Interviewer: The target is a thiol-disulfide isomerase/thioredoxin from Halobacteria: MNGAFEKPHRLDTGDELDDLVADHDVVLVDFYTKGCTLCQSIEPVVGNVARATDATVAMLNPQTDLDLVEEYDIQSVPTLLLFEGGEPVARMASGFEGTESVVVFVTENSSAERR

The starting nanobody, numbered sequentially like the target, is: EVQLVESGGGVVQPGGSLRLSCAASGFPVGDNVMYWYRQAAGIERELIASIDPEGITYYVDSVKGRFTISRDNSENTMYLQMNSLRAEDTGLYYCAKLQLIPIGPGPESFRVRIVWGQGTLVTVSS

All structures and binding changes here come from prediction, not measurement.

What happens with p.Val33Phe and p.Tyr35Ser in CDR1, plus p.Leu98Tyr and p.Val112Ile in CDR3?

Designer: This candidate is predicted to bind more weakly, so the starting design remains the parent sequence. There, binder Tyr35 hydrogen-bonds to the backbone of target Gln63, and binder Leu98 rests against target Gln63, Leu66 and Val69. The candidate cannot be placed reliably, leaving the cause unclear.

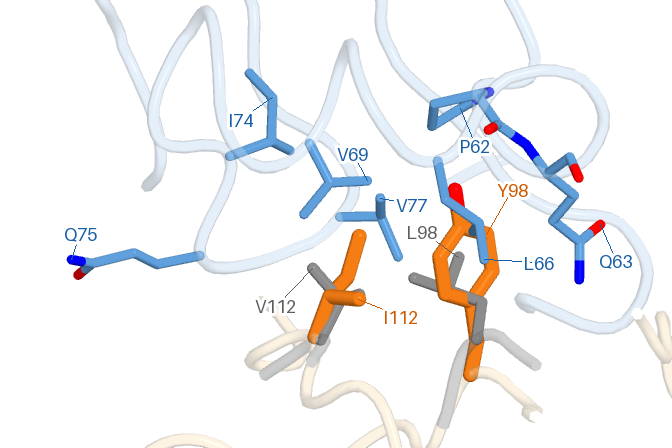
Binder p.Val112Ile and p.Leu98Tyr near target Gln63, Leu66 and Val77, with old side chains gray, new ones orange and target residues blue. Throughout, dashed lines are the polar contacts of just the one model drawn; the text counts only contacts that most of the models share.

Interviewer: What about p.Pro107Gly in CDR3?

Designer: It is predicted to improve binding and is carried forward. Proline makes no consistent contact, whereas glycine grazes target Gly35, Cys36 and Thr37, and binder Leu98 now reaches target Pro62. A more flexible backbone may let the loop settle.

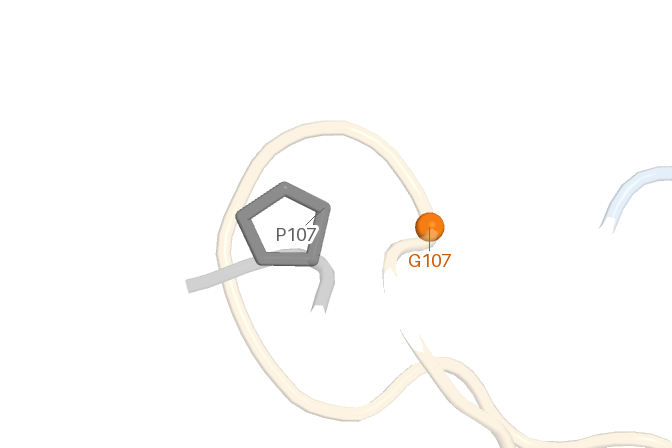
Binder p.Pro107Gly, with no target residue near enough to draw.

Interviewer: And p.Leu98Ser in the same loop?

Designer: Predicted binding is much weaker, so leucine stays. It packs against target Pro62, Gln63, Leu66 and Val69. The candidate has no dependable bound model, but small, polar serine probably cannot cover this largely hydrophobic patch.

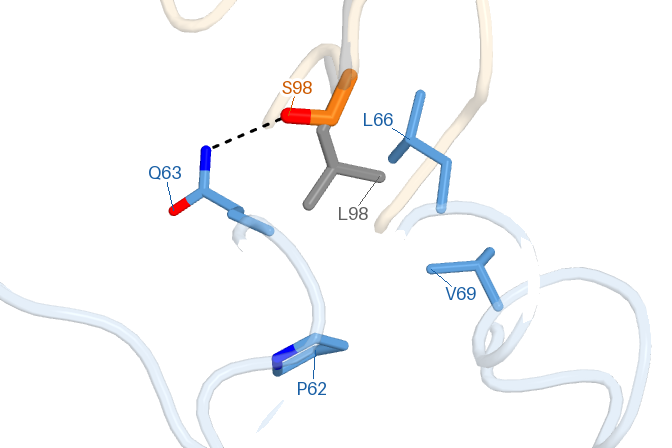
Binder p.Leu98Ser beside target Pro62, Gln63, Leu66 and Val69.

Interviewer: How does p.Phe110Met in CDR3 fare?

Designer: Predicted binding is essentially unchanged, and the parent sequence keeps phenylalanine. Methionine loses packing against target Gly35 but retains Cys36, Val77 and the backbone hydrogen bond to Val77. An aromatic ring seems dispensable here.

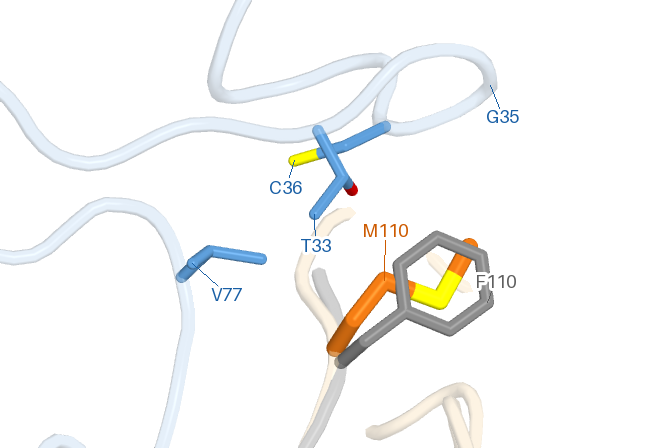
Binder p.Phe110Met beside target Gly35, Cys36 and Val77.

Interviewer: What of its neighbours, with p.Glu108Asp and p.Ser109Gly?

Designer: Together they are predicted to improve binding, and both are kept. The contacts don't explain why: binder position 108 loses its backbone hydrogen bonds to target Thr37 and Leu38, while position 109 trades packing on Leu38 for glancing contacts.

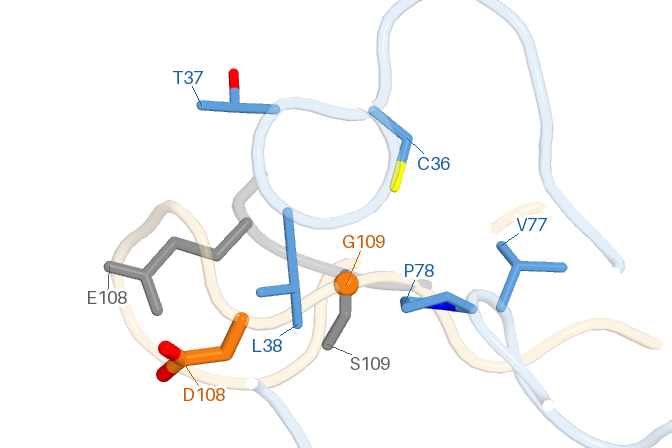
Binder p.Ser109Gly and p.Glu108Asp near target Cys36, Thr37 and Leu38.

Interviewer: What does p.Val33Ile do in CDR1?

Designer: It leaves predicted binding about level, so valine stays. The larger isoleucine packs against target Gln63, which valine only brushes, but that brings no evident benefit.

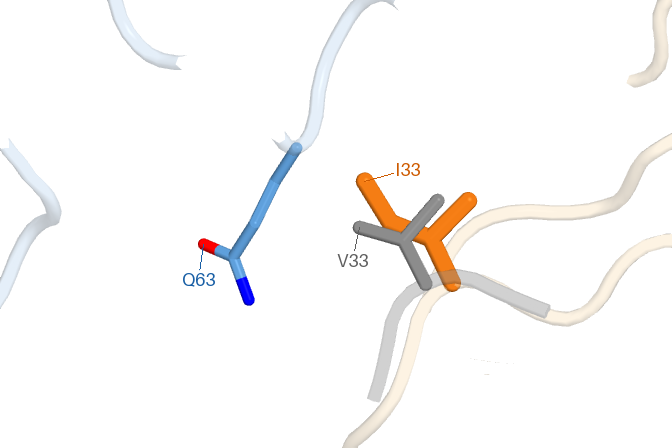
Binder p.Val33Ile beside target Gln63.

Interviewer: Suppose CDR3 takes p.Gly109Val, p.Phe110Leu, p.Arg111Trp and p.Val112Tyr?

Designer: That candidate is predicted to bind far more weakly and is dropped. Backbone hydrogen bonds to target Gln75 and Val77 survive, and the tryptophan adds a bond to Gln75. However, binder Val112 lies along target Ile74 through Val77, whereas tyrosine shifts toward Pro62 and Val69. Binder Leu98 and Leu100 lose their packing on target Val69 and Thr33, respectively. Crowding is plausible, though no substitution is isolated.

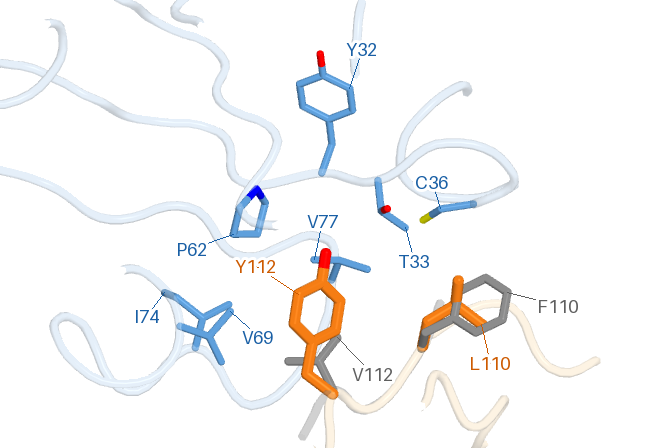
Binder p.Val112Tyr and p.Phe110Leu among target Cys36, Pro62, Val69 and Val77.

Interviewer: And p.Tyr35Arg, p.Leu98Phe, p.Phe110Asn and p.Arg111Thr?

Designer: They are predicted to impair binding severely, so the parent sequence stands. No trustworthy arrangement emerges. Replacing the aromatic rings that cover target Leu66, Cys36 and Val77 with charged or polar groups may cost hydrophobic packing.

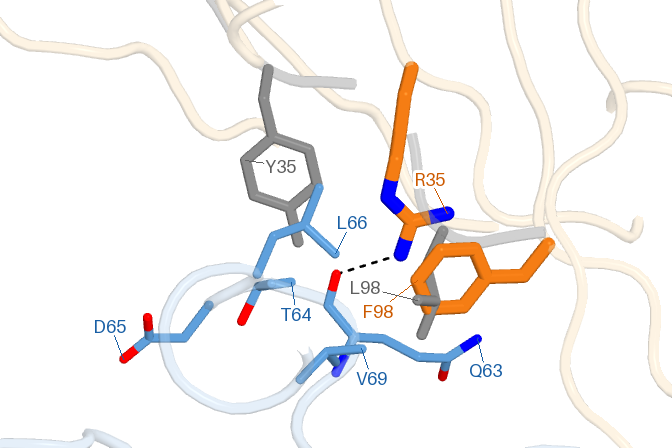
Binder p.Leu98Phe and p.Tyr35Arg near target Gln63, Leu66 and Val69.

Interviewer: How about p.Leu98Val, p.Leu100Phe, p.Ile103Asn and p.Gly109Glu, all in CDR3?

Designer: This candidate is predicted to bind much more tightly and becomes the parent sequence. Binder Leu100 packs only against target Thr33, while phenylalanine also reaches Pro62, Gln63 and Val77. Binder Val98 keeps leucine's contacts, perhaps leaving room for that ring, and binder Tyr35 gains packing and a hydrogen bond to the backbone of target Asp65. The new asparagine and glutamate make little or no contact.

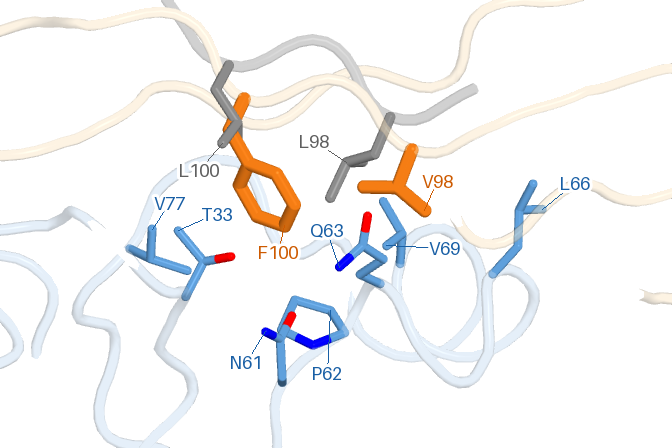
Binder p.Leu98Val and p.Leu100Phe among target Thr33, Pro62, Gln63 and Leu66.

Interviewer: What if p.Val98Leu and p.Phe100Leu restore both leucines?

Designer: Predicted binding weakens sharply, and neither is kept. Binder position 100 again packs only against target Thr33, and binder Tyr35 loses hydrogen bonds to target Asp65 and Leu66. This suggests the valine and phenylalanine pair matters, without separating their contributions.

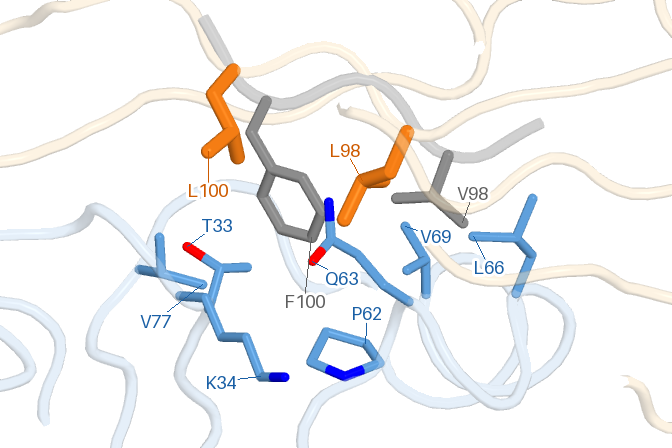
Binder p.Val98Leu and p.Phe100Leu among target Thr33, Pro62, Gln63 and Leu66.

Interviewer: What does p.Tyr35Asn do alone?

Designer: It is predicted to impair binding greatly, so tyrosine stays. Tyrosine hydrogen-bonds to the target backbone from Gln63 through Leu66 and lies against Asp65 and Leu66. Asparagine merely skims Gln63 and Leu66. Although it can form hydrogen bonds, it is probably too short here.

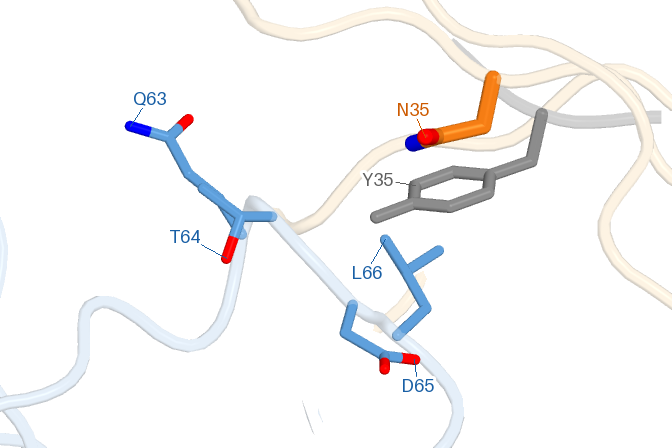
Binder p.Tyr35Asn beside target Gln63, Thr64, Asp65 and Leu66.

Interviewer: And p.Asn32Gly and p.Tyr35Arg in CDR1, with p.Asp108Gly and p.Arg111Ser in CDR3?

Designer: The prediction is far weaker binding, and the parent sequence holds. Arginine still packs against target Asp65 and Leu66 but hydrogen-bonds only to Thr64. Binder Asp108 has backbone bonds to target Thr37 and Leu38 in this parent sequence, and glycine loses them. Either loss could contribute, while the other two positions remain peripheral.

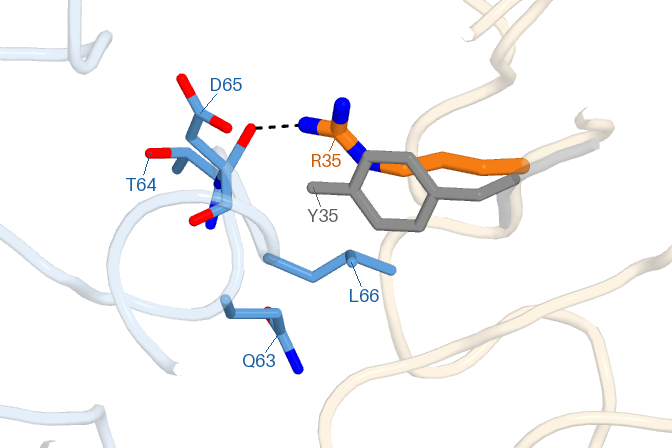
Binder p.Tyr35Arg beside target Gln63, Thr64, Asp65 and Leu66.

Interviewer: What comes of p.Phe100Leu with p.Asp108Glu?

Designer: The candidate is predicted to bind more weakly and is set aside. Leucine loses target Pro62 and Val77, and glutamate loses its hold on target Thr37. A new salt bridge between binder framework Arg45 and target Glu70 apparently cannot compensate.

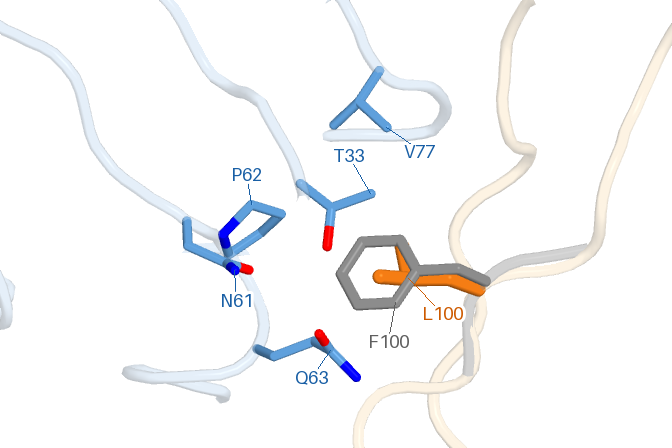
Binder p.Phe100Leu among target Thr33, Pro62, Gln63 and Val77.

Interviewer: How do p.Tyr35Thr and the CDR3 substitutions p.Ala96Val, p.Phe100Trp and p.Ile114Val fare?

Designer: They are predicted to impair binding heavily, and none is adopted. The modelled complex is too uncertain to interpret. Threonine lacks tyrosine's reach, and shortening binder Ile114 might loosen its packing on target Leu66, Val69 and Glu70.

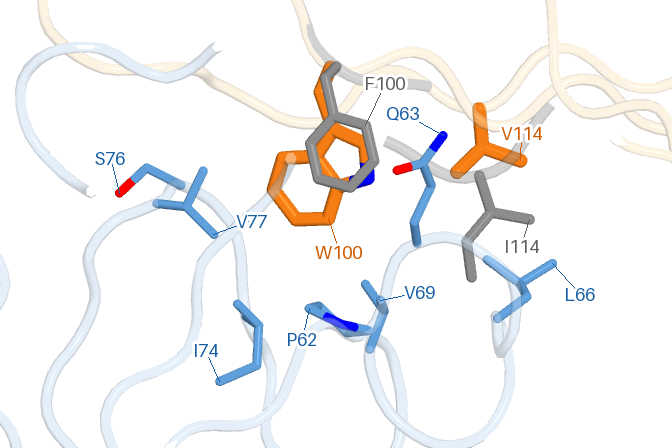
Binder p.Phe100Trp and p.Ile114Val near target Pro62, Leu66, Val69 and Val77.

Interviewer: What about p.Phe110Ile with p.Val112Leu?

Designer: Much weaker binding is predicted, so both are discarded. Both positions keep their backbone hydrogen bonds, but isoleucine loses target Gly35, and leucine exchanges target Ile74 for Pro62. Binder Tyr35, Val98 and Asp108 also lose contacts, suggesting that shape matters here as well as hydrophobicity.

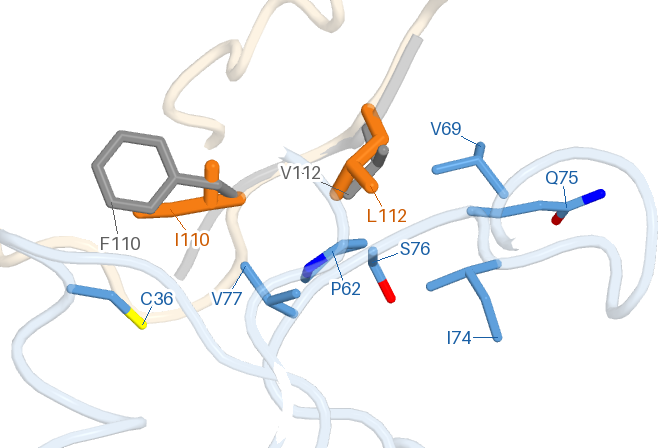
Binder p.Val112Leu and p.Phe110Ile among target Cys36, Pro62, Ile74 and Val77.

Interviewer: And p.Phe100Glu, p.Gly106Asn, p.Asp108Glu and p.Ile114Val in CDR3?

Designer: This candidate is predicted to bind far more weakly and is not kept. Its placement is unreliable, but burying a charge where phenylalanine meets target Pro62 and Val77 would probably be costly. The other substitutions may contribute too.

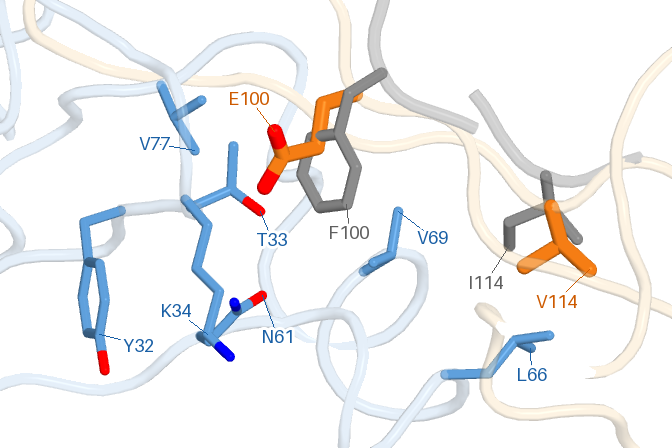
Binder p.Phe100Glu and p.Ile114Val, overlaid on the parent sequence's pose, near target Thr33, Leu66, Val69 and Val77.

Interviewer: Which design comes out best overall?

Designer: The one carrying p.Leu98Val, p.Leu100Phe, p.Ile103Asn, p.Pro107Gly, p.Glu108Asp and p.Ser109Glu. It has a confidently modelled interface and is predicted to bind much more tightly than the start: EVQLVESGGGVVQPGGSLRLSCAASGFPVGDNVMYWYRQAAGIERELIASIDPEGITYYVDSVKGRFTISRDNSENTMYLQMNSLRAEDTGLYYCAKVQFIPNGPGGDEFRVRIVWGQGTLVTVSS

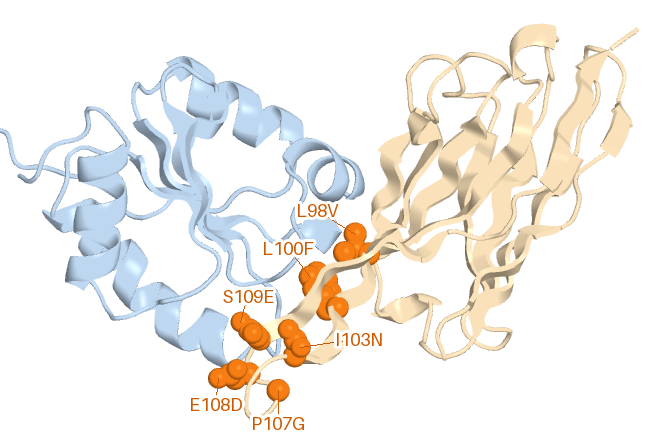
The whole final complex, with the target pale blue, the binder pale orange and side chains differing from the start as orange spheres.

Interviewer: What does this target want from a binder?

Designer: The predictions favor tyrosine at binder position 35, bonding to the target backbone from Gln63 through Leu66, and hydrophobic cover for target Leu66 and Val69 from binder Val98 and Ile114. Framework Tyr37 and Trp116 also meet target Leu66. Compact Val98 pairs well with binder Phe100, which spans target Thr33, Pro62, Gln63 and Val77.

Further along CDR3, they favor glycine at 107, phenylalanine or methionine at 110 and valine at 112, with positions 108, 110 and 112 bonding backbone to backbone with the target. They disfavor replacing binder Tyr35 or putting serine at 98. On the less certain evidence of combined substitutions, they also disfavor leucine or a negative charge at 100, and anything bulkier than valine at 112.